The target is small ribosomal subunit protein uS19 from unclassified Mycoplasmatales: MSRSLKKELFINPKLKKKIDEYNKKIAELLKQGDEQKEIDKIYSNPIKVWSRSSTIYPEMIGFTIEIHKGKGFTKRQITQNMVGHKLGVFSPTRKTGKKGKAGTH

The starting binder is a nanobody, numbered sequentially rather than by an antibody scheme: EVQLVESGGGLVQTGDSLRLSCAASGSSMYFAYPAWFRQAPGKQRELVARVYGNDDPYYADFAKVRFTISRDTAKQTVYLQMSSLRPEDTAVYYCAVLQGPRLYWGQGTQVTVSS

Here is the predicted structure of the unmutated complex.
Amino acid sequence: MSRSLKKELFINPKLKKKIDEYNKKIAELLKQGDEQKEIDKIYSNPIKVWSRSSTIYPEMIGFTIEIHKGKGFTKRQITQNMVGHKLGVFSPTRKTGKKGKAGTH
Amino acid sequence: EVQLVESGGGLVQTGDSLRLSCAASGSSMYFAYPAWFRQAPGKQRELVARVYGNDDPYYADFAKVRFTISRDTAKQTVYLQMSSLRPEDTAVYYCAVLQGPRLYWGQGTQVTVSS
């Protein structure tokens, strides 16, 4: 009946494991009523990700992800509106403005 | 930005049940990690319960049997059902929501349990 709500979404297992580890650390800090500074440090610690085909899921919101693009990475902080999209969408492998480049704009 | 308003506190007797509500605005509760904390007079604030995505809730030892956290994402509300209340449960109860990377707090609702 709700099969469509359980569509298979690919998430690289290493990425999921790292996100789960960090969220557990955050949950422990919340247990103690800890300062926002310690939580911010966890969220800002970049996670390098090669699997551009991973789908962004809700537990990733707030984390800083460096998404592979062939030569290097694109650094993005995950926001709510990114959930459901693949990571690769936010790290294009083609240079923006490549077709219209020549100092325009 | 998430705004939180707690309600449902009050004066009750030992053994009573009470249901606290926390209404959230500004973000979907599905994408947030709600929790309940409490602070008794002269004590440090302590975690009561939290919900972590769709994972099973976590409860402090004192709450594990008697309290239930839940949420209704359609109503953007998180609940704390408290049963078999005792005088030591007397505290201000706070709703907190982590909408990464920001942690938001409500103003609190007083629960007083008389013997």

The site spans a helical face of the target (Asn23, Ala27, Leu30, Lys31, Gln36, Tyr43, Ser44) and an adjoining surface formed by Pro58 to Thr64 and Gln77 to Val83. Initially, binder Phe31 in CDR1 rests on target Pro58, Ile61 and Gln80, while CDR2, the framework and CDR3 residues Leu98, Pro101 and Leu103 meet the helical face. All structures and outcomes here are computed, not measured. Each trial is compared with the reference, the best design so far.

In trial 1, with phenylalanine in place of Gly100, predicted binding appears diminished. The glycine only grazes target Tyr43, Ile61 and Gly62. A rigid ring may fit poorly there, but the variant cannot be placed reliably.

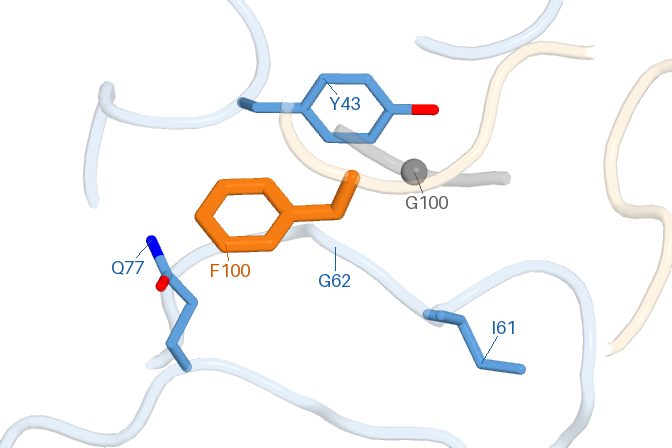
Phenylalanine (orange, new) in place of Gly100 (gray, old), with target Tyr43, Ile61, Gly62 and Gln77 (blue). These views use one predicted model apiece and draw its polar contacts as dashes; the text follows the consensus of the predictions, so the two can differ.

Trial 2 puts arginine in place of Tyr33 and valine in place of Leu103, and computed affinity declines relative to the reference. Tyr33 makes little contact, whereas Leu103 lies against target Leu30 and hydrogen-bonds through its backbone to target Gln36. Valine may fall short of that leucine, although the pose is uncertain and either replacement could be responsible.

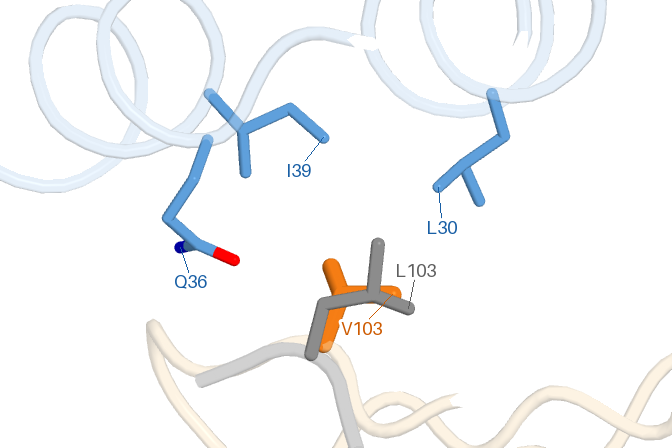
Valine in place of Leu103, with target Leu30, Gln36 and Ile39.

In trial 3, with proline in place of Leu98 and valine in place of Gly100, the modelled association is much weaker. Leu98 normally contacts target Leu30 and Tyr43. No dependable pose emerges, perhaps because both new residues restrict the CDR3 backbone.

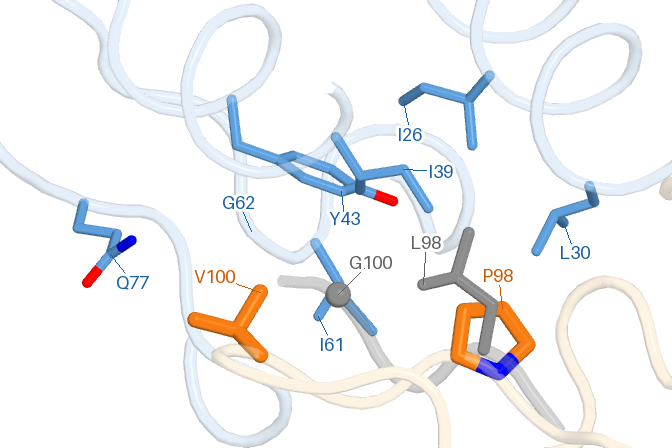
Binder Pro98 and Val100 overlaid on the earlier pose, with target Leu30, Tyr43 and Ile61.

Trial 4, with methionine in place of Gly100 and arginine in place of Pro101, shows better predicted binding. The flexible methionine lies across target Ile61, Gly62, Gln77 and Thr79. Arginine keeps proline's contacts with target Gln36 and Tyr43, and adds hydrogen bonds to Ser44, Thr64 and the Gly62 backbone. The pose also shifts, and neither replacement can be credited alone. Both enter the reference.

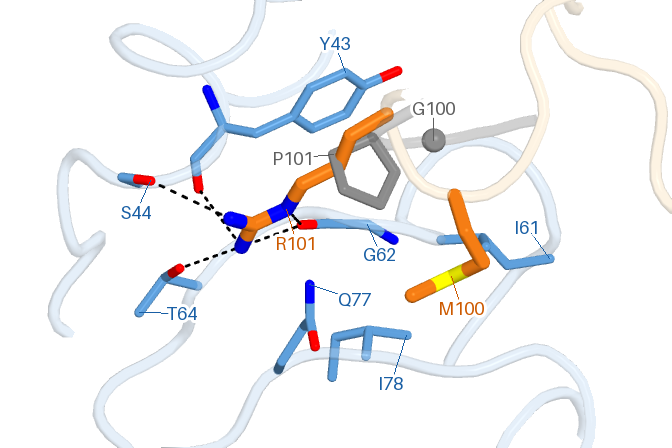
New binder Met100 and Arg101, with target Tyr43, Ser44, Gly62, Thr64 and Gln77.

In trial 5, with phenylalanine in place of Tyr30, predicted binding appears essentially unaffected. The tyrosine touches target Pro58, Ile61 and Gln80, while phenylalanine holds no lasting contact, suggesting that these interactions are dispensable. The reference stands.

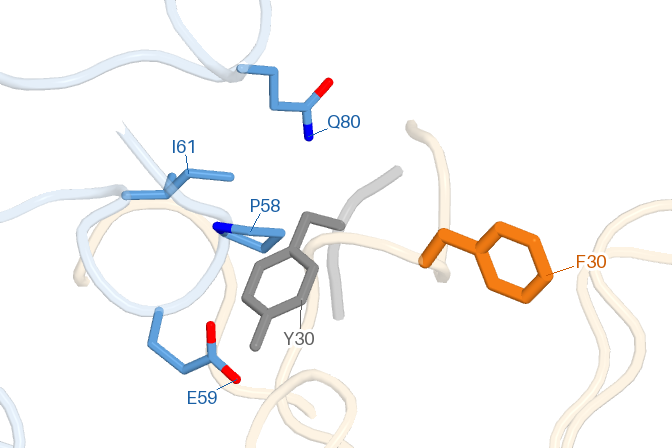
Phenylalanine in place of Tyr30, with target Pro58, Ile61 and Gln80.

Trial 6 puts arginine in place of Gly53 and asparagine in place of Arg101, and computed affinity declines. Arg53 reaches target Pro58 and Glu59, but the short Asn101 loses the hydrogen bonds to target Ser44, Thr64 and Gly62. That loss plausibly outweighs the gain.

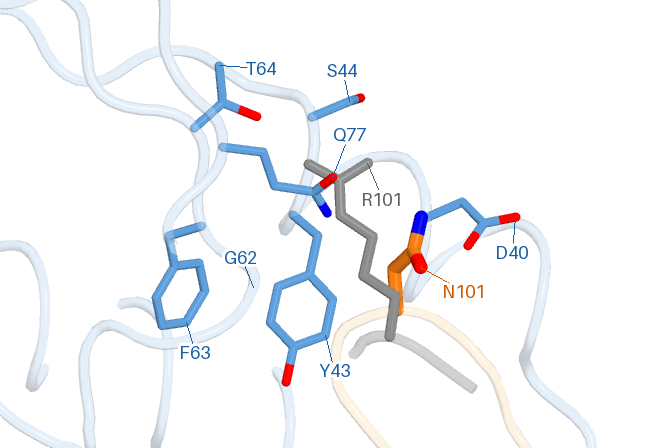
Asparagine in place of Arg101, with target Tyr43, Ser44, Gly62 and Thr64.

In trial 7, with asparagine in place of Ser28 and methionine in place of Tyr52, the modelled association is stronger than in the reference. Position 28 still skims target Gln80 and position 52 still rests on target Asn23, so the contacts do not explain the gain. Both replacements are kept.

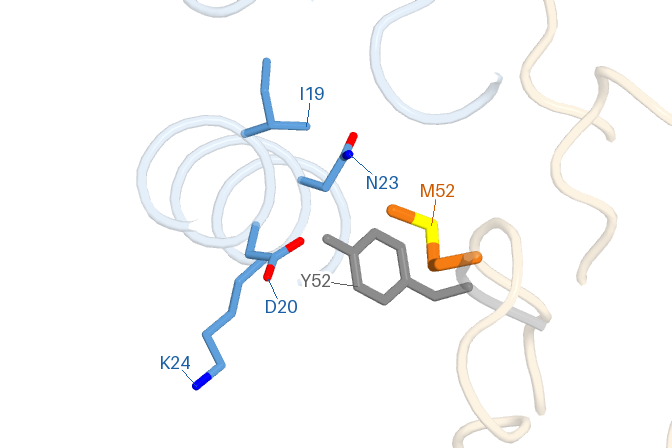
Methionine in place of Tyr52, with target Asp20, Asn23 and Lys24.

Trial 8, with threonine in place of Leu98 and isoleucine in place of Met100, shows much poorer predicted binding. In the reference, Leu98 meets target Tyr43 and Met100 extends to target Gly62, Gln77 and Thr79. Shorter, beta-branched side chains may not reproduce this fit, though the variant has no trustworthy pose.

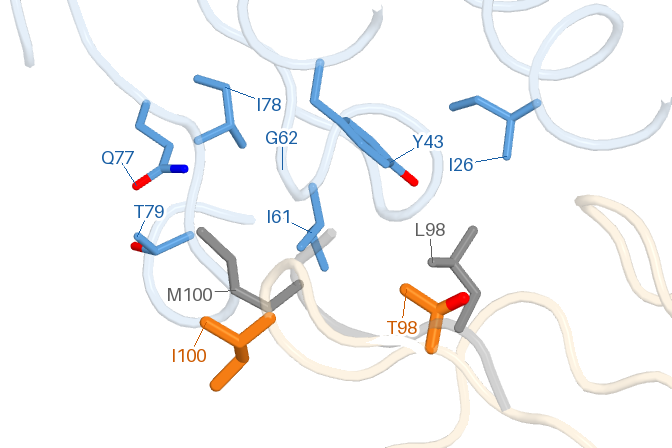
Binder Thr98 and Ile100 overlaid on the earlier pose, with target Tyr43, Gln77 and Thr79.

In trial 9, again with phenylalanine in place of Tyr30, predicted binding appears enhanced. Neither ring contacts the target consistently, leaving the cause unclear. Tyr30 has lost its packing against target Pro58 and Ile61 since trial 5, so the replacement now acts in a different setting. Phe30 is carried forward.

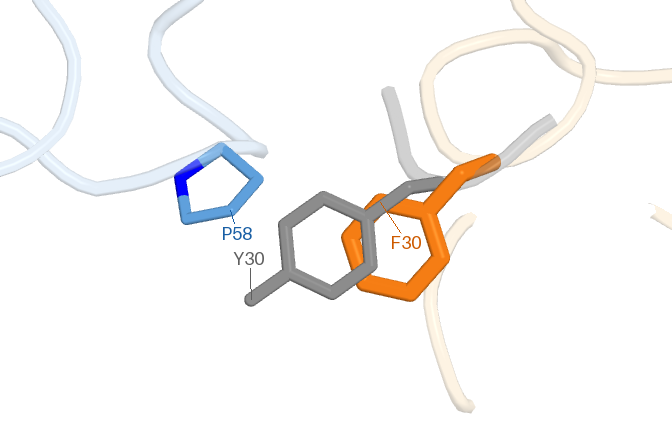
Phenylalanine in place of Tyr30, with target Pro58.

Trial 10 puts aspartate in place of Arg50 and isoleucine in place of Leu98, and computed affinity falls sharply. Arg50 lies along target Ala27 and Leu30, a nonpolar patch probably ill suited to a short carboxylate. Leu98 lightly touches target Ile26, Leu30, Ile39 and Tyr43, where altered branching could also matter. The new pose is unresolved.

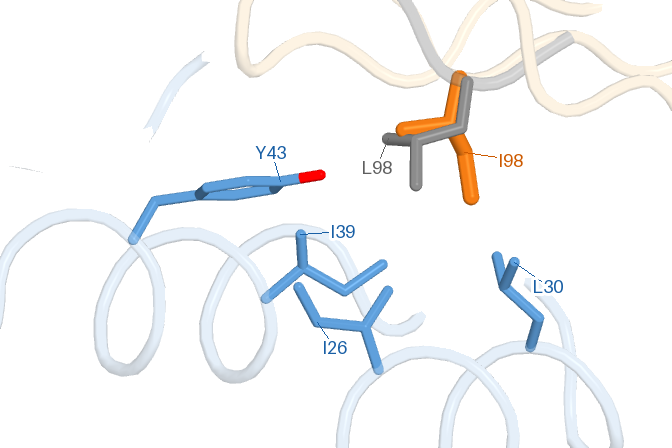
Binder Ile98 overlaid on the earlier pose, with target Ile26, Leu30, Ile39 and Tyr43.

In trial 11, with histidine in place of Phe31 and tyrosine in place of Met100, the modelled association is much weaker. His31 keeps phenylalanine's partners and Tyr100 adds a hydrogen bond to target Gln77, while binder Arg101 trades its bond to the target backbone at Gly62 for one at Asp40. These contacts hardly explain the drop, though polar histidine may suit target Pro58 and Ile61 less well.

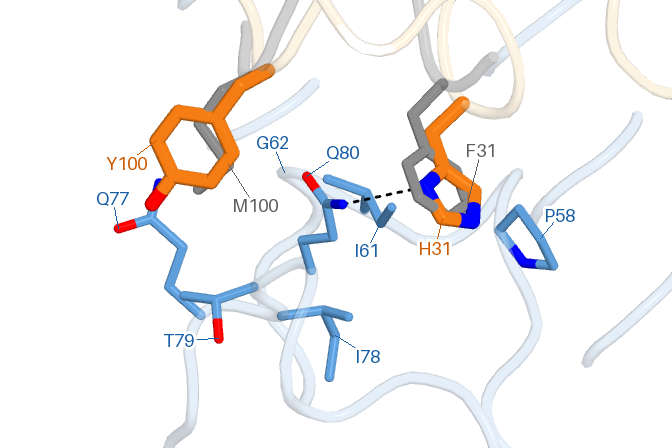
New binder His31 and Tyr100, with target Pro58, Ile61, Gln77 and Gln80.

Trial 12, with glutamate in place of Leu98 and tyrosine in place of Arg101, shows much poorer predicted binding. No reliable structure results. Glutamate would bring charge near target Ile26 and Ile39, and tyrosine is unlikely to bridge target Ser44 and Thr64 as arginine does.

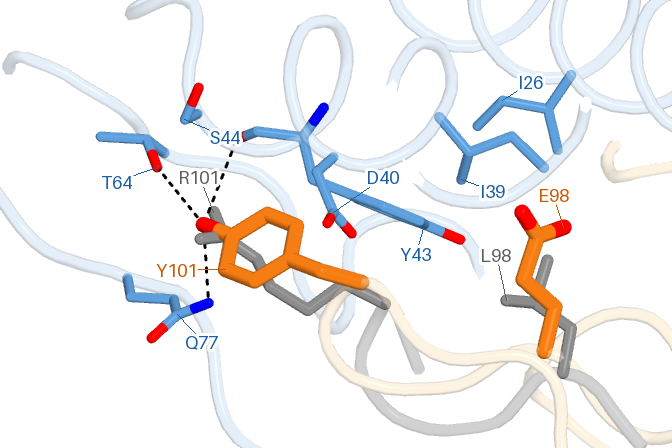
New binder Glu98 and Tyr101, with target Ile26, Ile39, Tyr43, Ser44 and Thr64.

In trial 13, with serine in place of Asn28 and lysine in place of Phe31, predicted binding appears greatly diminished. Position 28 loses only a marginal contact. Lys31 merely brushes target Pro58 and Gln80 and leaves Ile61, making lost aromatic packing the likelier cause.

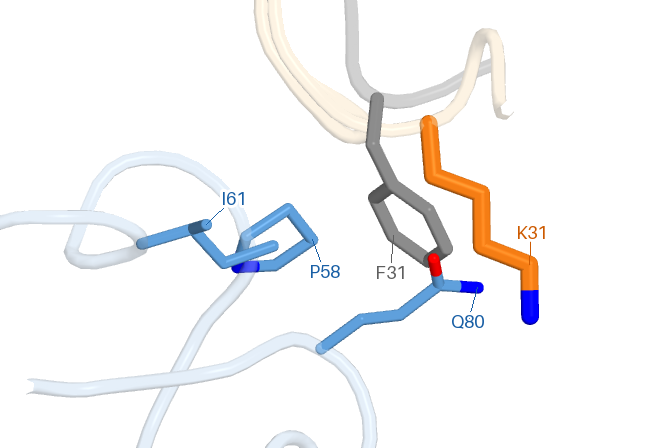
Lysine in place of Phe31, with target Pro58, Ile61 and Gln80.

Trial 14 puts asparagine in place of Tyr33 and lysine in place of Arg101, and computed affinity declines steeply. Tyr33 is peripheral, whereas Arg101 hydrogen-bonds to target Tyr43, Ser44, Gly62 and Thr64. Lysine keeps the charge but lacks arginine's planar array of donors. This may matter, but the uncertain pose and paired replacement prevent a firm assignment.

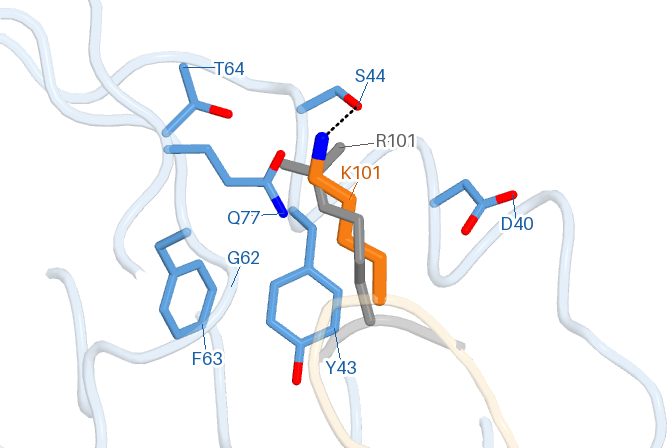
Lysine in place of Arg101, with target Tyr43, Ser44, Gly62 and Thr64.

In trial 15, with phenylalanine in place of Tyr33 and glutamine in place of Leu98, the modelled association is far weaker. Both original residues touch the target lightly, and the variant's contacts cannot be determined. A polar amide may be unwelcome beside target Ile26, Leu30 and Ile39.

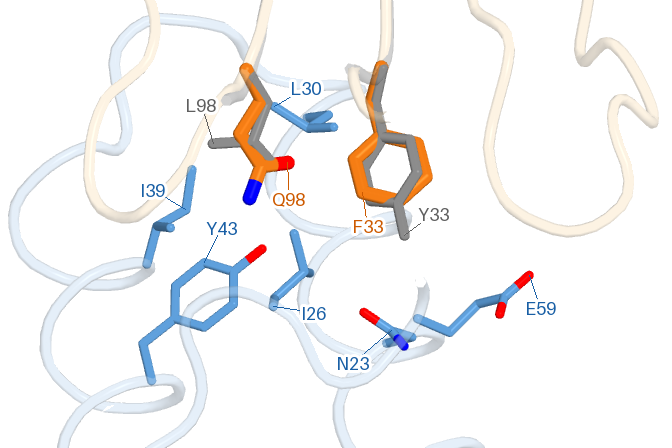
Binder Phe33 and Gln98 overlaid on the earlier pose, with target Asn23, Ile26, Leu30 and Tyr43.

Trial 16, with isoleucine in place of Tyr33 and arginine in place of Gly53, shows better predicted binding. Ile33 remains marginal. Where glycine offers almost nothing, Arg53 lies against target Pro58 and Ile61 and hydrogen-bonds to target Tyr43 and the Ile61 backbone. Unlike in trial 6, binder Arg101 is intact, and the smaller residue at 33 may give Arg53 room. Both replacements join the reference.

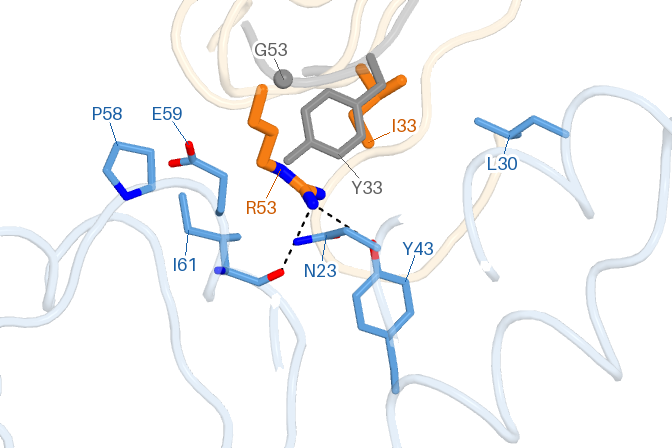
New binder Ile33 and Arg53, with target Leu30, Tyr43, Pro58 and Ile61.

In trial 17, with glycine in place of Met29 and leucine in place of Ala32, predicted binding appears diminished. Neither original residue steadily engages the target, and Leu32 only grazes it. The effect may be indirect, since binder Phe31 loses target Pro58 and Val83, and binder Arg53 loses its bond to target Tyr43.

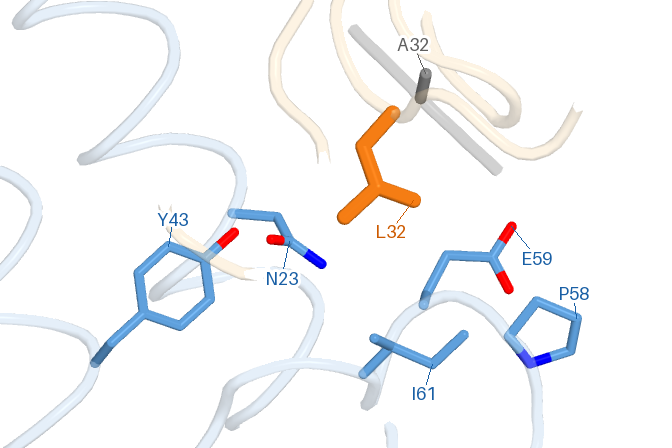
Leucine in place of Ala32, earlier binder overlaid on the new pose, with target Asn23, Tyr43 and Glu59.

Trial 18 puts serine in place of Arg53 and threonine in place of Asn54, and computed affinity drops markedly. In a shifted pose, Ser53 hydrogen-bonds to target Glu59, and position 54 moves from target Glu59 to Tyr57. These contacts apparently cannot make up for arginine's links to target Tyr43 and Ile61.

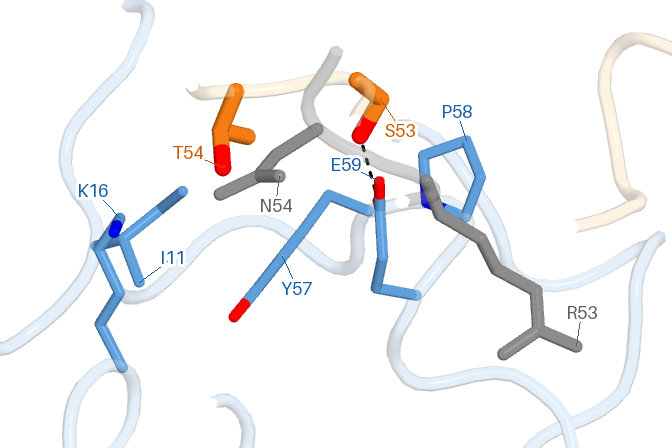
New binder Ser53 and Thr54, earlier binder overlaid, with target Tyr57, Pro58 and Glu59.

In trial 19, with tyrosine in place of Asn54 and valine in place of Arg102, the modelled association is weaker. Position 102 stays marginal, while Tyr54 has less contact with target Glu59 than asparagine does. Binder Arg53 loses its hold on target Tyr43 and Ile61, possibly disturbed by the neighbouring ring.

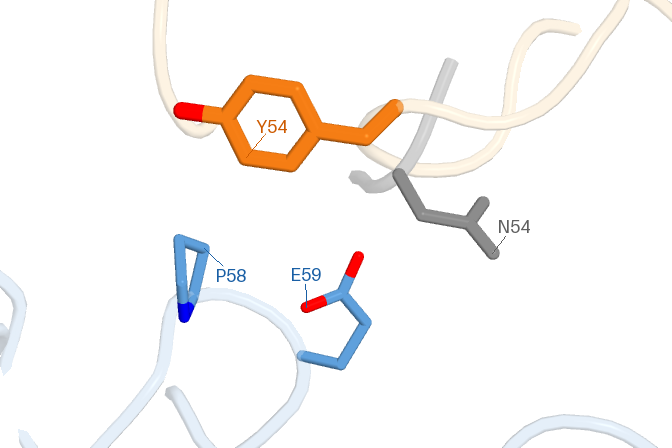
Tyrosine in place of Asn54, with target Pro58 and Glu59.

The best design, from trial 16, carries Asn28, Phe30, Ile33, Met52, Arg53, Met100 and Arg101 and is predicted to bind far better than the starting nanobody: EVQLVESGGGLVQTGDSLRLSCAASGSNMFFAIPAWFRQAPGKQRELVARVMRNDDPYYADFAKVRFTISRDTAKQTVYLQMSSLRPEDTAVYYCAVLQMRRLYWGQGTQVTVSS

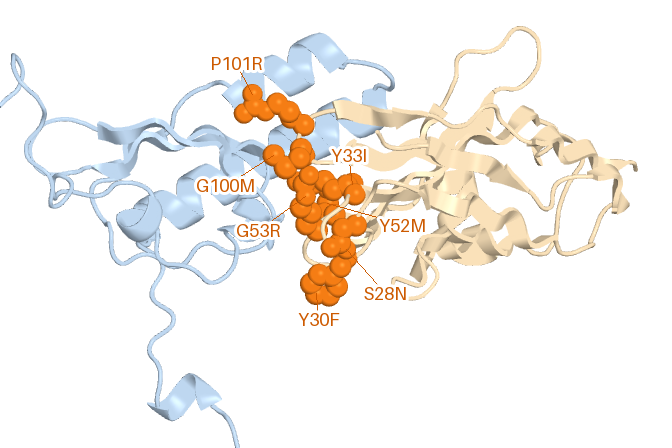
The final complex, with the target pale blue, the binder pale orange and the replaced side chains as orange spheres.

The predictions favor long arginines at binder positions 53 and 101, which combine packing with hydrogen bonds around target Tyr43, Ser44 and Ile61 to Thr64. They also favor nonpolar binder side chains alongside: Phe31 on target Pro58 and Ile61, Leu98 beside target Tyr43, flexible Met100 over target Gln77 and Thr79, Met52 on target Asn23 and Ala27, and Leu103 on target Leu30. They disfavor polar residues at 31, bulk at 32, rings or beta-branching at 100, and exchanging either arginine. Every variant lacking Leu98 fares much worse. Because most replacements come in pairs, these preferences for individual positions remain inferences.